# An antibody Fv against 3-dehydroquinate dehydratase

The surface covered by the starting antibody combined a charged stretch of loop and helix, rich in arginine and glutamate, with an exposed phenylalanine and the edge of a neighbouring helix. It belonged to 3-dehydroquinate dehydratase from Verrucomicrobiota. Every structure and every verdict on binding here came from computation rather than measurement.

Target sequence, possibly a single domain: MQWEFFQSNHEGALIDKIAALADAKFDGLVFNPGAFTHTSVALRDALAGAGLRTVEVHISNIYRREEFRHHSYTAAVSQAVITGLGFEGYHAAVRFLLKA

Starting design: VH: QVQLQQSDAELVKPGASVKISCKASGYDFTYQWIHWVKQKPEQGLEWIGYIYAKDDKTKYNEKFKGKATLTADKSSSTAYMQLNSLTSEDSAVYFCKMQFPQYWGQGTTLTVSS VL: DIVMTQSQKFMSTSLGNRVSVTCKASQNVDDDVAWFQQKPGQSPKTLIYSASVRQSGVPDRFTGSGSGTDFTLTINNVQSEDLAEYFCQQEFKAPLTFGGGTKLEIK

The two are predicted to dock like this:
């Protein structure tokens, strides 16, 4: 198993990393877009273009929070969304992607 | 660079209406949640409501339903708050605020005086 | 409505000290708390959102902590320009209520 960790507060850096992972033929992506979840069409398009099997993860349950947190642009191009399981959401996402 | 520019201070008579503007620049206004906040002198901050610019979806603090009406114009990247049936209790500074990322307008002072 | 309580209305400190402003929510708000600084005659400025995430351009001497109901804004190495009023707000559930504010004086 080979995996990489990457974190950035910069939208462009996240877009570039997604493209690099696709070029390196990675099998999947566990992705927490943070605040870009609700605003970034550019990240959605980057994920769609990369074609990576993606599980979107949110630490807290976004649907019990205020409505401006309910919409996710990146969810539409992700295979699954995990919300509200804390850090266990990341572990579940990785286990899911490894089964394929 | 995101900036929120609000309209100038207003002096109005009781019973009138006023429309305060909040023009956004430096970001795509269409996908923004714009909040409005009231601050009276020596008092705290009160949340009035928000509007989602893409589809004009609004949510109001119940205290301000009927008092405030929030609208947005995507073509001019401007949010508006109309306050109706003004009384001296409406005299305050009103702020607009963008949610993602969070930026505040400079404030618009409203004075309701007979 | 969720009540946000800042029990400290006024605080006084000296340059270089560490000060903590507290905010308590009447019910769980997850980490959906923001902290604002308002200097006299100015609009509020967001310091912290999501309880602990520093807004871009905010000095790292400002830190936020807490989750659920108890939240803290900590100012390390207090500077003269930190003379301001500090507000918390829950952004979890409308109406998005603010704390009453804490005025920080610097001797």
């Amino acid at each position: 198993m080979q995996w990489e960790f990457f974190q950035s507060n910069h939208e462009g850096a996240l877009i570039d990393k997604i493209a690099a992972l696709a070029d390196a033929k990675f099998d999947g992506l566990v992705f927490n877009p943070g605040a870009f979840t609700h605003t970034s069409v550019a990240l959605r398009d980057a994920l769609a273009g990369a074609g990576l099997r993606t599980v979107e993860v949110h630490i807290s349950n976004i649907y019990r929070r205020e409505e401006f947190r309910h919409h996710s642009y990146t969810a539409a191009v992700s295979q699954a969304v995990i919300t509200g399981l804390g850090f266990e959401g990341y572990h579940a996402a990785v286990r899911f992607l490894l089964k394929a | 660079q995101v900036q929120l520019q609000q309209s100038d201070a207003e002096l109005v008579k009781p019973g009138a209406s006023v429309k305060i503007s909040c023009k956004a620049s430096g970001y795509d206004f269409t996908y923004q949640w714009i909040h409005w906040v009231k601050q009276k002198p020596e008092q705290g901050l009160e949340w009035i409501g928000y509007i989602y610019a893409k589809d004009d979806k609004t949510k109001y603090n119940e205290k301000f339903k009927g008092k405030a009406t929030l609208t947005a114009d995507k073509s001019s990247s401007t949010a508006y708050m109309q306050l109706n049936s003004l009384t001296s209790e409406d005299s305050a500074v009103y702020f607009c605020k963008m949610q993602f990322p969070q930026y505040w307008g400079q404030g618009t002072t409203l004075t309701v005086s007979s | 409505d969720i009540v946000m309580t800042q029990s400290q209305k006024f605080m006084s400190t000296s340059l270089g000290n560490r000060v903590s402003v507290t905010c308590k929510a009447s019910q769980n708000v997850d980490d959906d708390v923001a902290w604002f600084q308002q200097k006299p005659g100015q609009s509020p400025k967001t310091l912290i959102y999501s309880a602990s995430v520093r807004q871009s351009g905010v000095p790292d001497r400002f830190t936020g902590s807490g989750s659920g109901t108890d939240f803290t804004l900590t100012i390390n190495n207090v500077q003269s320009e930190d003379l301001a009023e500090y507000f918390c707000q829950q952004e979890f559930k409308a109406p998005l209520t603010f704390g009453g504010g804490t005025k920080l004086e610097i001797k």

The prefixes H: and L: mark the antibody's heavy and light chains, each numbered sequentially, and unprefixed residues belong to the target. Each step was built on and compared with the parent, the best design up to that point.

In the starting model, H:W33, H:H35, H:Y50, H:Q99, H:F100 and L:L96 surrounded F68. H:K57 and H:K59 paired with E67 and E66, while acidic light-chain residues faced R64, R65 and R69.

## 1. L:F92→P

L:F92→P, in CDR-L3, ranked worse than the parent and was dropped. The phenylalanine had lain against R65 and shared a backbone hydrogen bond with E66. Proline lacks an amide hydrogen and constrains the backbone, so it may have disturbed this pairing, but the variant gave no reliable model to inspect.

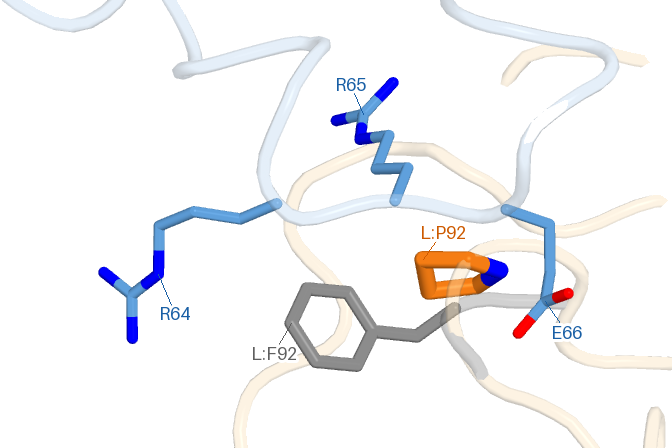
L:F92→P beside R64, R65 and E66, with the old side chain gray, the new one orange and target residues blue. Dashes in these pictures mark polar contacts in a single prediction; some don't hold up in repeat predictions, and the text doesn't count them.

## 2. H:K59→T, H:F100→H and L:D32→S

Together, H:K59→T, H:F100→H and L:D32→S came out behind in the prediction, and the parent stayed. H:K59 had formed a salt bridge with E66, L:D32 had bridged to R65 and R69, and H:F100 had rested on H38, T39 and F68. Removing complementary charges from both chains was a plausible cause, although the binding mode was uncertain and no substitution could be singled out.

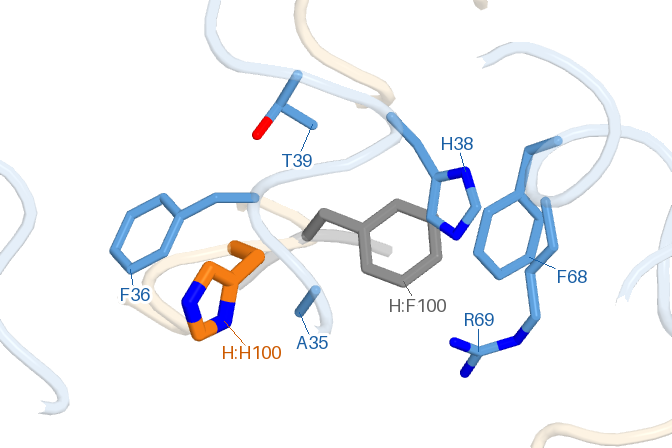
H:F100→H with A35, F36, H38, T39, F68 and R69.

## 3. H:F100→A

H:F100→A, in CDR-H3, ranked about level with the parent and was not kept. Alanine gave up the ring's contacts and touched A35 instead. H:W33 and H:K57 lost packing on E67, as did H:H35 on F68, but H:Y31 reached V41, and L:R54 and L:S56 formed hydrogen bonds to N9 and H10. The smaller residue apparently let the antibody settle differently, with gains offsetting losses.

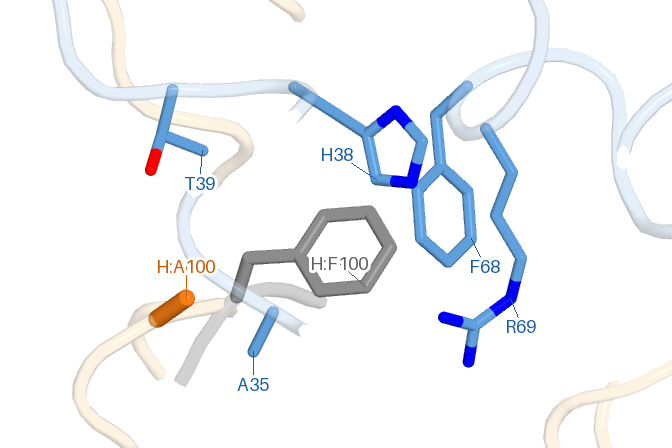
H:F100→A with A35, H38, T39, F68 and R69.

## 4. L:E91→D

L:E91→D, in CDR-L3, was predicted to stabilize the complex and entered the parent. Aspartate preserved the glutamate's salt bridge and backbone hydrogen bond to R69 and added packing on F68. Framework residue L:Y49 also met A35. An acid shorter by one methylene probably allowed a closer fit while still balancing the arginine's charge.

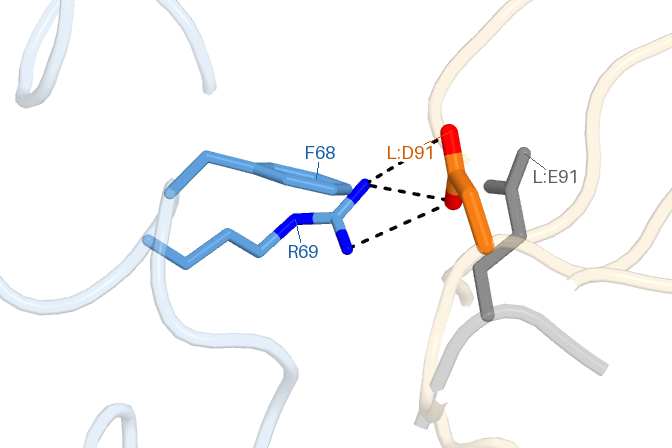
L:E91→D beside F68 and R69.

## 5. H:Y50→H, H:K59→Y and L:K93→W

The combination of H:Y50→H, H:K59→Y and L:K93→W scored far below the parent and was discarded. H:Y50 had hydrogen-bonded to E66 and packed against both E66 and F68, H:K59 had paired with E66, and L:K93 had only grazed R64 to E66. No dependable structure emerged. Replacing two partners of one carboxylate may have been costly, though the bulky tryptophan could also have contributed.

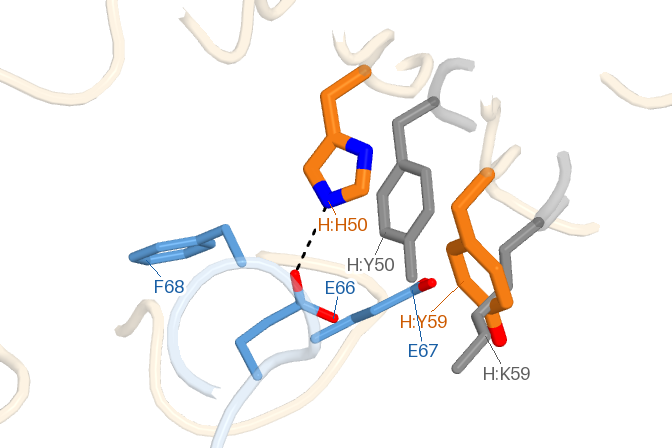
H:Y50→H and H:K59→Y near E66, E67 and F68.

## 6. H:F100→H and L:S56→Q

With H:F100→H and L:S56→Q, the design came out ahead in the prediction, and both were carried forward. Histidine left the phenylalanine's site, packed on A35 and F36, and made a backbone hydrogen bond with T39. In CDR-L2, glutamine packed against and hydrogen-bonded to H10, where serine had made no lasting contact.

H:Y31 gained V41 and Y73, and H:Y52 bonded to Y73, while the same packing on E67 and F68 was lost as in step 3. The shift resembled that seen with alanine, with added contacts that may have tipped the balance. This step could not divide the credit between its substitutions.

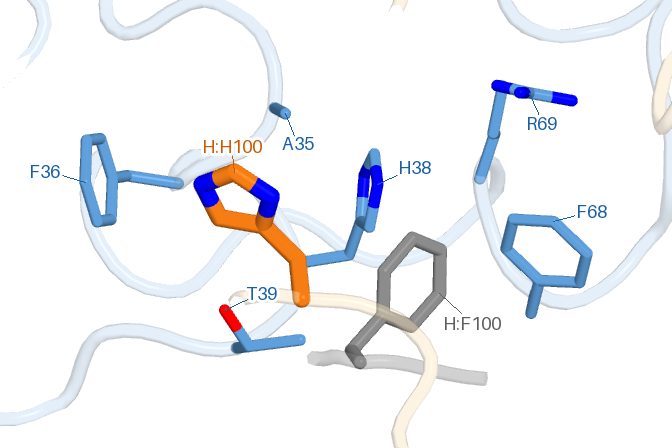
H:F100→H among A35, F36, H38, T39, F68 and R69.

## 7. H:Y52→F, H:K57→N and L:L96→H

H:Y52→F, H:K57→N and L:L96→H were jointly expected to reduce affinity, so none was retained. In CDR-H2, phenylalanine lost the hydrogen bond to Y73 and asparagine lost the salt bridge to E67. Histidine bonded to and packed on E66, which leucine had only brushed, but H:Y50 lost its own bond to E66 and L:D91 came off F68. The new polar contact seemed too little to repay these losses.

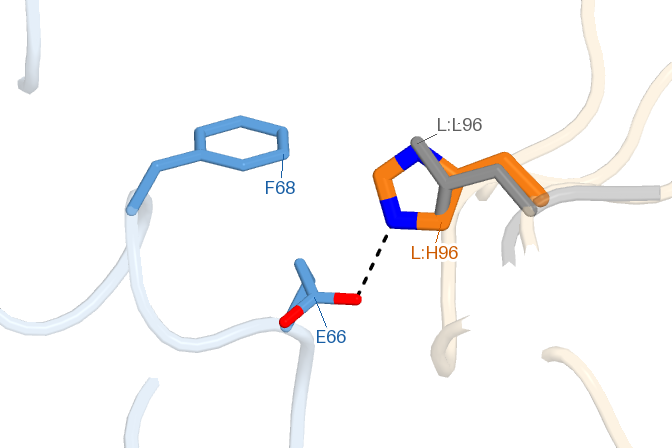
L:L96→H beside E66 and F68.

## 8. L:N28→H and L:D31→N

L:N28→H with L:D31→N left the predicted ranking essentially unchanged, and the parent stood. L:N28 had scarcely reached R64, and L:D31 no longer held the salt bridge to R65 seen in the starting model. Neither replacement engaged the target steadily, suggesting that this part of CDR-L1 contributed little.

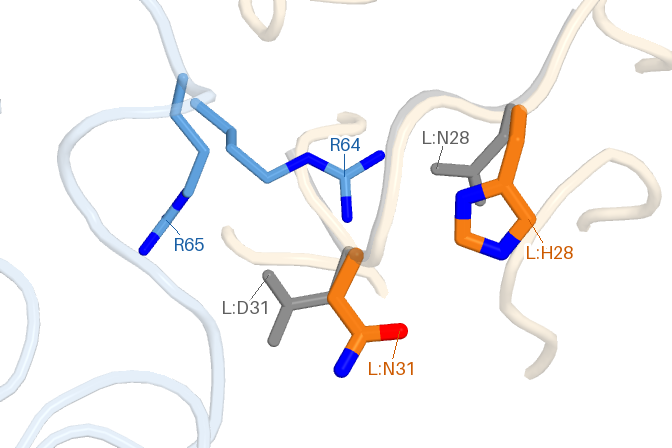
L:N28→H and L:D31→N near R64 and R65.

## 9. L:D32→N

L:D32→N, also in CDR-L1, scored below the parent and was set aside. Asparagine packed on R65 and R69 and hydrogen-bonded to R69, but could not reproduce the aspartate's salt bridges to them. L:D91 also lost contact with F68. Because the amide is nearly the same shape as the acid, the result pointed to charge as the useful property here.

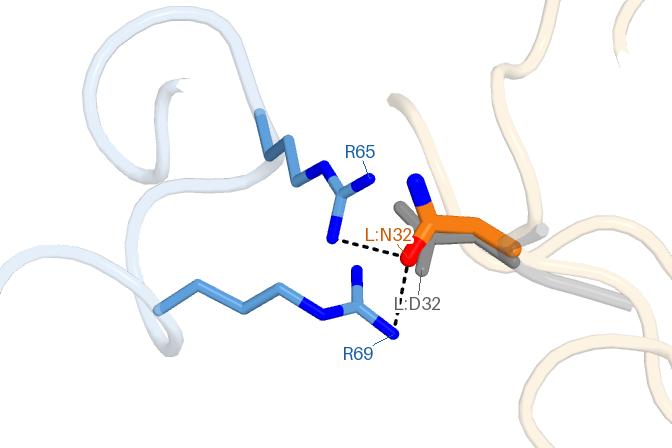
L:D32→N beside R65 and R69.

## 10. H:Y52→W

H:Y52→W was expected to enhance affinity and became part of the parent. Tryptophan kept a hydrogen bond to Y73 and added packing on H71. Elsewhere, H:Y31 gained a backbone hydrogen bond with Y73, H:K57 regained packing on E67, and H:Q99 met T39. Indole probably suited the site because it offers a broader ring while retaining a hydrogen-bond donor.

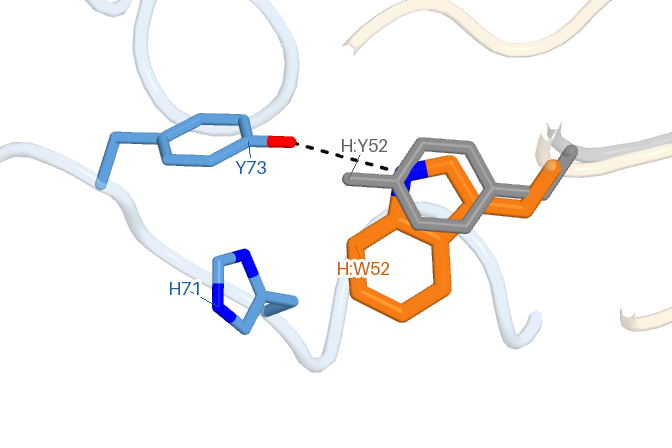
H:Y52→W beside H71 and Y73.

## 11. H:H100→F

The reversion H:H100→F ranked far worse, so histidine remained. Phenylalanine returned to H38, T39 and F68, and H:H35 again touched F68. The histidine's contacts with A35 and F36 and its bond to T39 disappeared, along with H:Y31's packing on V41, its bond to Y73, and H:Q32's packing on T39.

This single change isolated the value of histidine in this parent. The larger, nonpolar ring seemed to impose the earlier seating and draw CDR-H1 away from its partners.

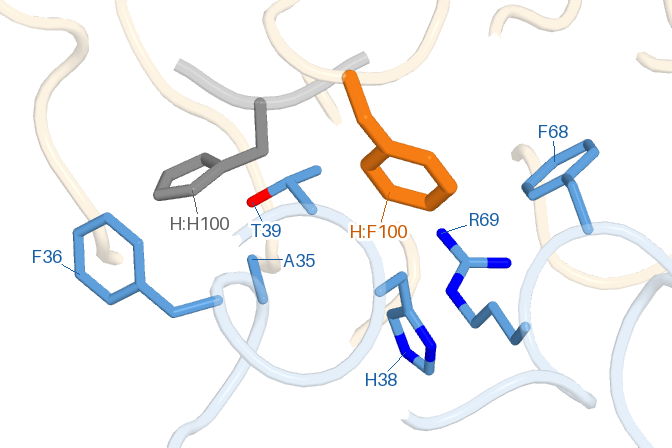
H:H100→F with A35, F36, H38, T39, F68 and R69.

## 12. L:F92→Y

L:F92→Y came out about even in the prediction and was not adopted. Tyrosine preserved both the packing on R65 and the backbone hydrogen bond with E66, and its hydroxyl found no partner. Taken with step 1, this suggested that either aromatic ring served, provided the backbone pairing survived.

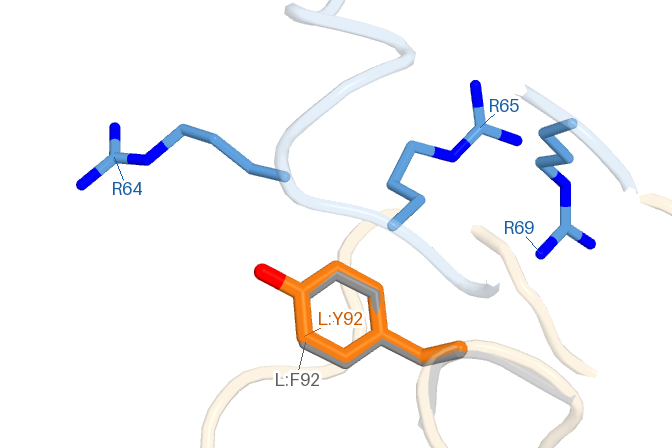
L:F92→Y near R64, R65 and R69.

## 13. H:W52→L, H:H100→I and L:L96→V

A variant carrying H:W52→L, H:H100→I and L:L96→V fell far behind in the prediction and was abandoned. Leucine lost H71 and Y73, isoleucine kept A35 and F36 but lacked the bond to T39, and valine lost a marginal contact with E66. H:Y31's bond to Y73, H:Q99's packing on T39 and L:D91's on F68 also vanished. Aliphatic groups seemed poor replacements for the two hydrogen-bonding rings, though the individual costs were unresolved.

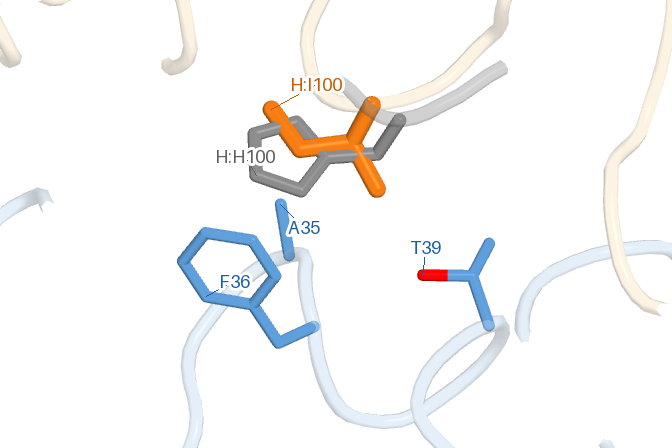
H:H100→I beside A35, F36 and T39.

## 14. H:Y50→V

H:Y50→V, in CDR-H2, was predicted to destabilize the complex greatly, and tyrosine was retained. Valine made no steady contact where tyrosine had bonded to E66 and packed on E66 and F68. H:W52 also lost H71 and Y73, and H:Y31 lost its bond to Y73. New packing of H:H35 on F68 and L:F92 on R64 did not compensate. The tyrosine probably both anchored E66 and helped position its neighbours.

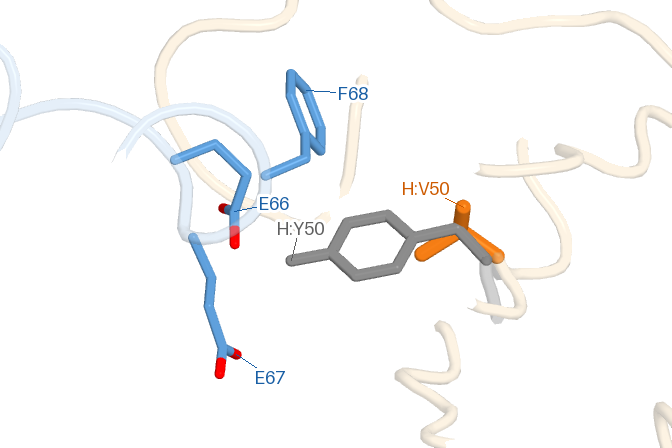
H:Y50→V near E66, E67 and F68.

## 15. H:Q32→S

H:Q32→S, in CDR-H1, ranked worse and was not carried forward. Serine appeared too short to replace the glutamine's packing on T39. H:Q99 lost T39 as well, and the hydrogen bonds from H:W52 to Y73 and L:Q56 to H10 disappeared. Such scattered losses suggested a small shift of the whole antibody.

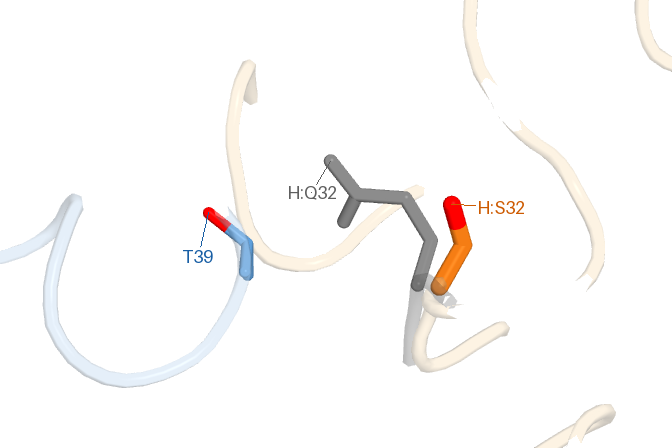
H:Q32→S beside T39.

## 16. H:Y31→S, L:D30→G and L:V53→I

H:Y31→S, L:D30→G and L:V53→I together scored above the parent, and all were kept. Serine gave up the tyrosine's packing on V41 and backbone bond with Y73, but still touched Y73, packed on T39 and hydrogen-bonded to the T39 backbone. H:Y27 newly bonded to and packed on E11.

Glycine removed faint contacts with S60 and R65, and isoleucine only skimmed N9, on which valine had packed. The new contacts thus lay in CDR-H1, perhaps because serine allowed a closer approach, but no substitution was tested alone.

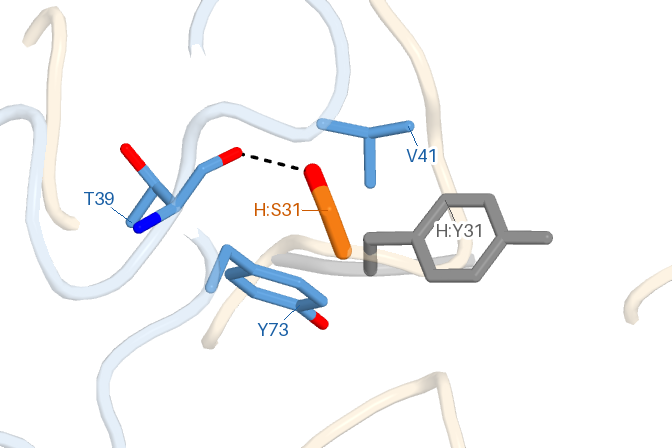
H:Y31→S with T39, V41 and Y73.

## What the target wanted from a binder

The design from step 16 was the best overall, ranking far better than the start, with a confidently predicted interface.

Final design: VH: QVQLQQSDAELVKPGASVKISCKASGYDFTSQWIHWVKQKPEQGLEWIGYIWAKDDKTKYNEKFKGKATLTADKSSSTAYMQLNSLTSEDSAVYFCKMQHPQYWGQGTTLTVSS VL: DIVMTQSQKFMSTSLGNRVSVTCKASQNVGDDVAWFQQKPGQSPKTLIYSASIRQQGVPDRFTGSGSGTDFTLTINNVQSEDLAEYFCQQDFKAPLTFGGGTKLEIK

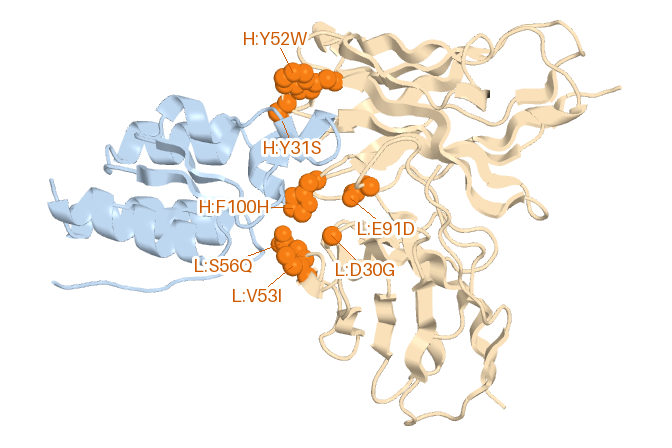
The whole final complex, with the target pale blue, the binder pale orange and side chains that differ from the start as orange spheres.

Along the charged stretch, the predictions favored acids at L:32, facing R65 and R69, and at L:91, facing R69, where aspartate outranked glutamate. E66 was best served by tyrosine at H:50, which also packed on F68, and by backbone bonds from CDR-L3, with either phenylalanine or tyrosine at L:92. Lysines at H:57 and H:59 complemented E66 and E67, although they were only ever replaced alongside other residues.

Beyond that stretch, the predictions favored rings that could also hydrogen-bond: histidine at H:100 against A35, F36 and T39, and tryptophan at H:52 against H71 and Y73. Glutamine at H:32 supplied the reach to T39. Serine at H:31 and glutamine at L:56 added polar contacts, but were supported only as parts of combinations.

The predictions disfavored neutralizing L:32, placing proline at L:92, shortening H:50 or H:32, and restoring phenylalanine at H:100. They also went against combinations that removed the lysines or made H:52 and H:100 aliphatic.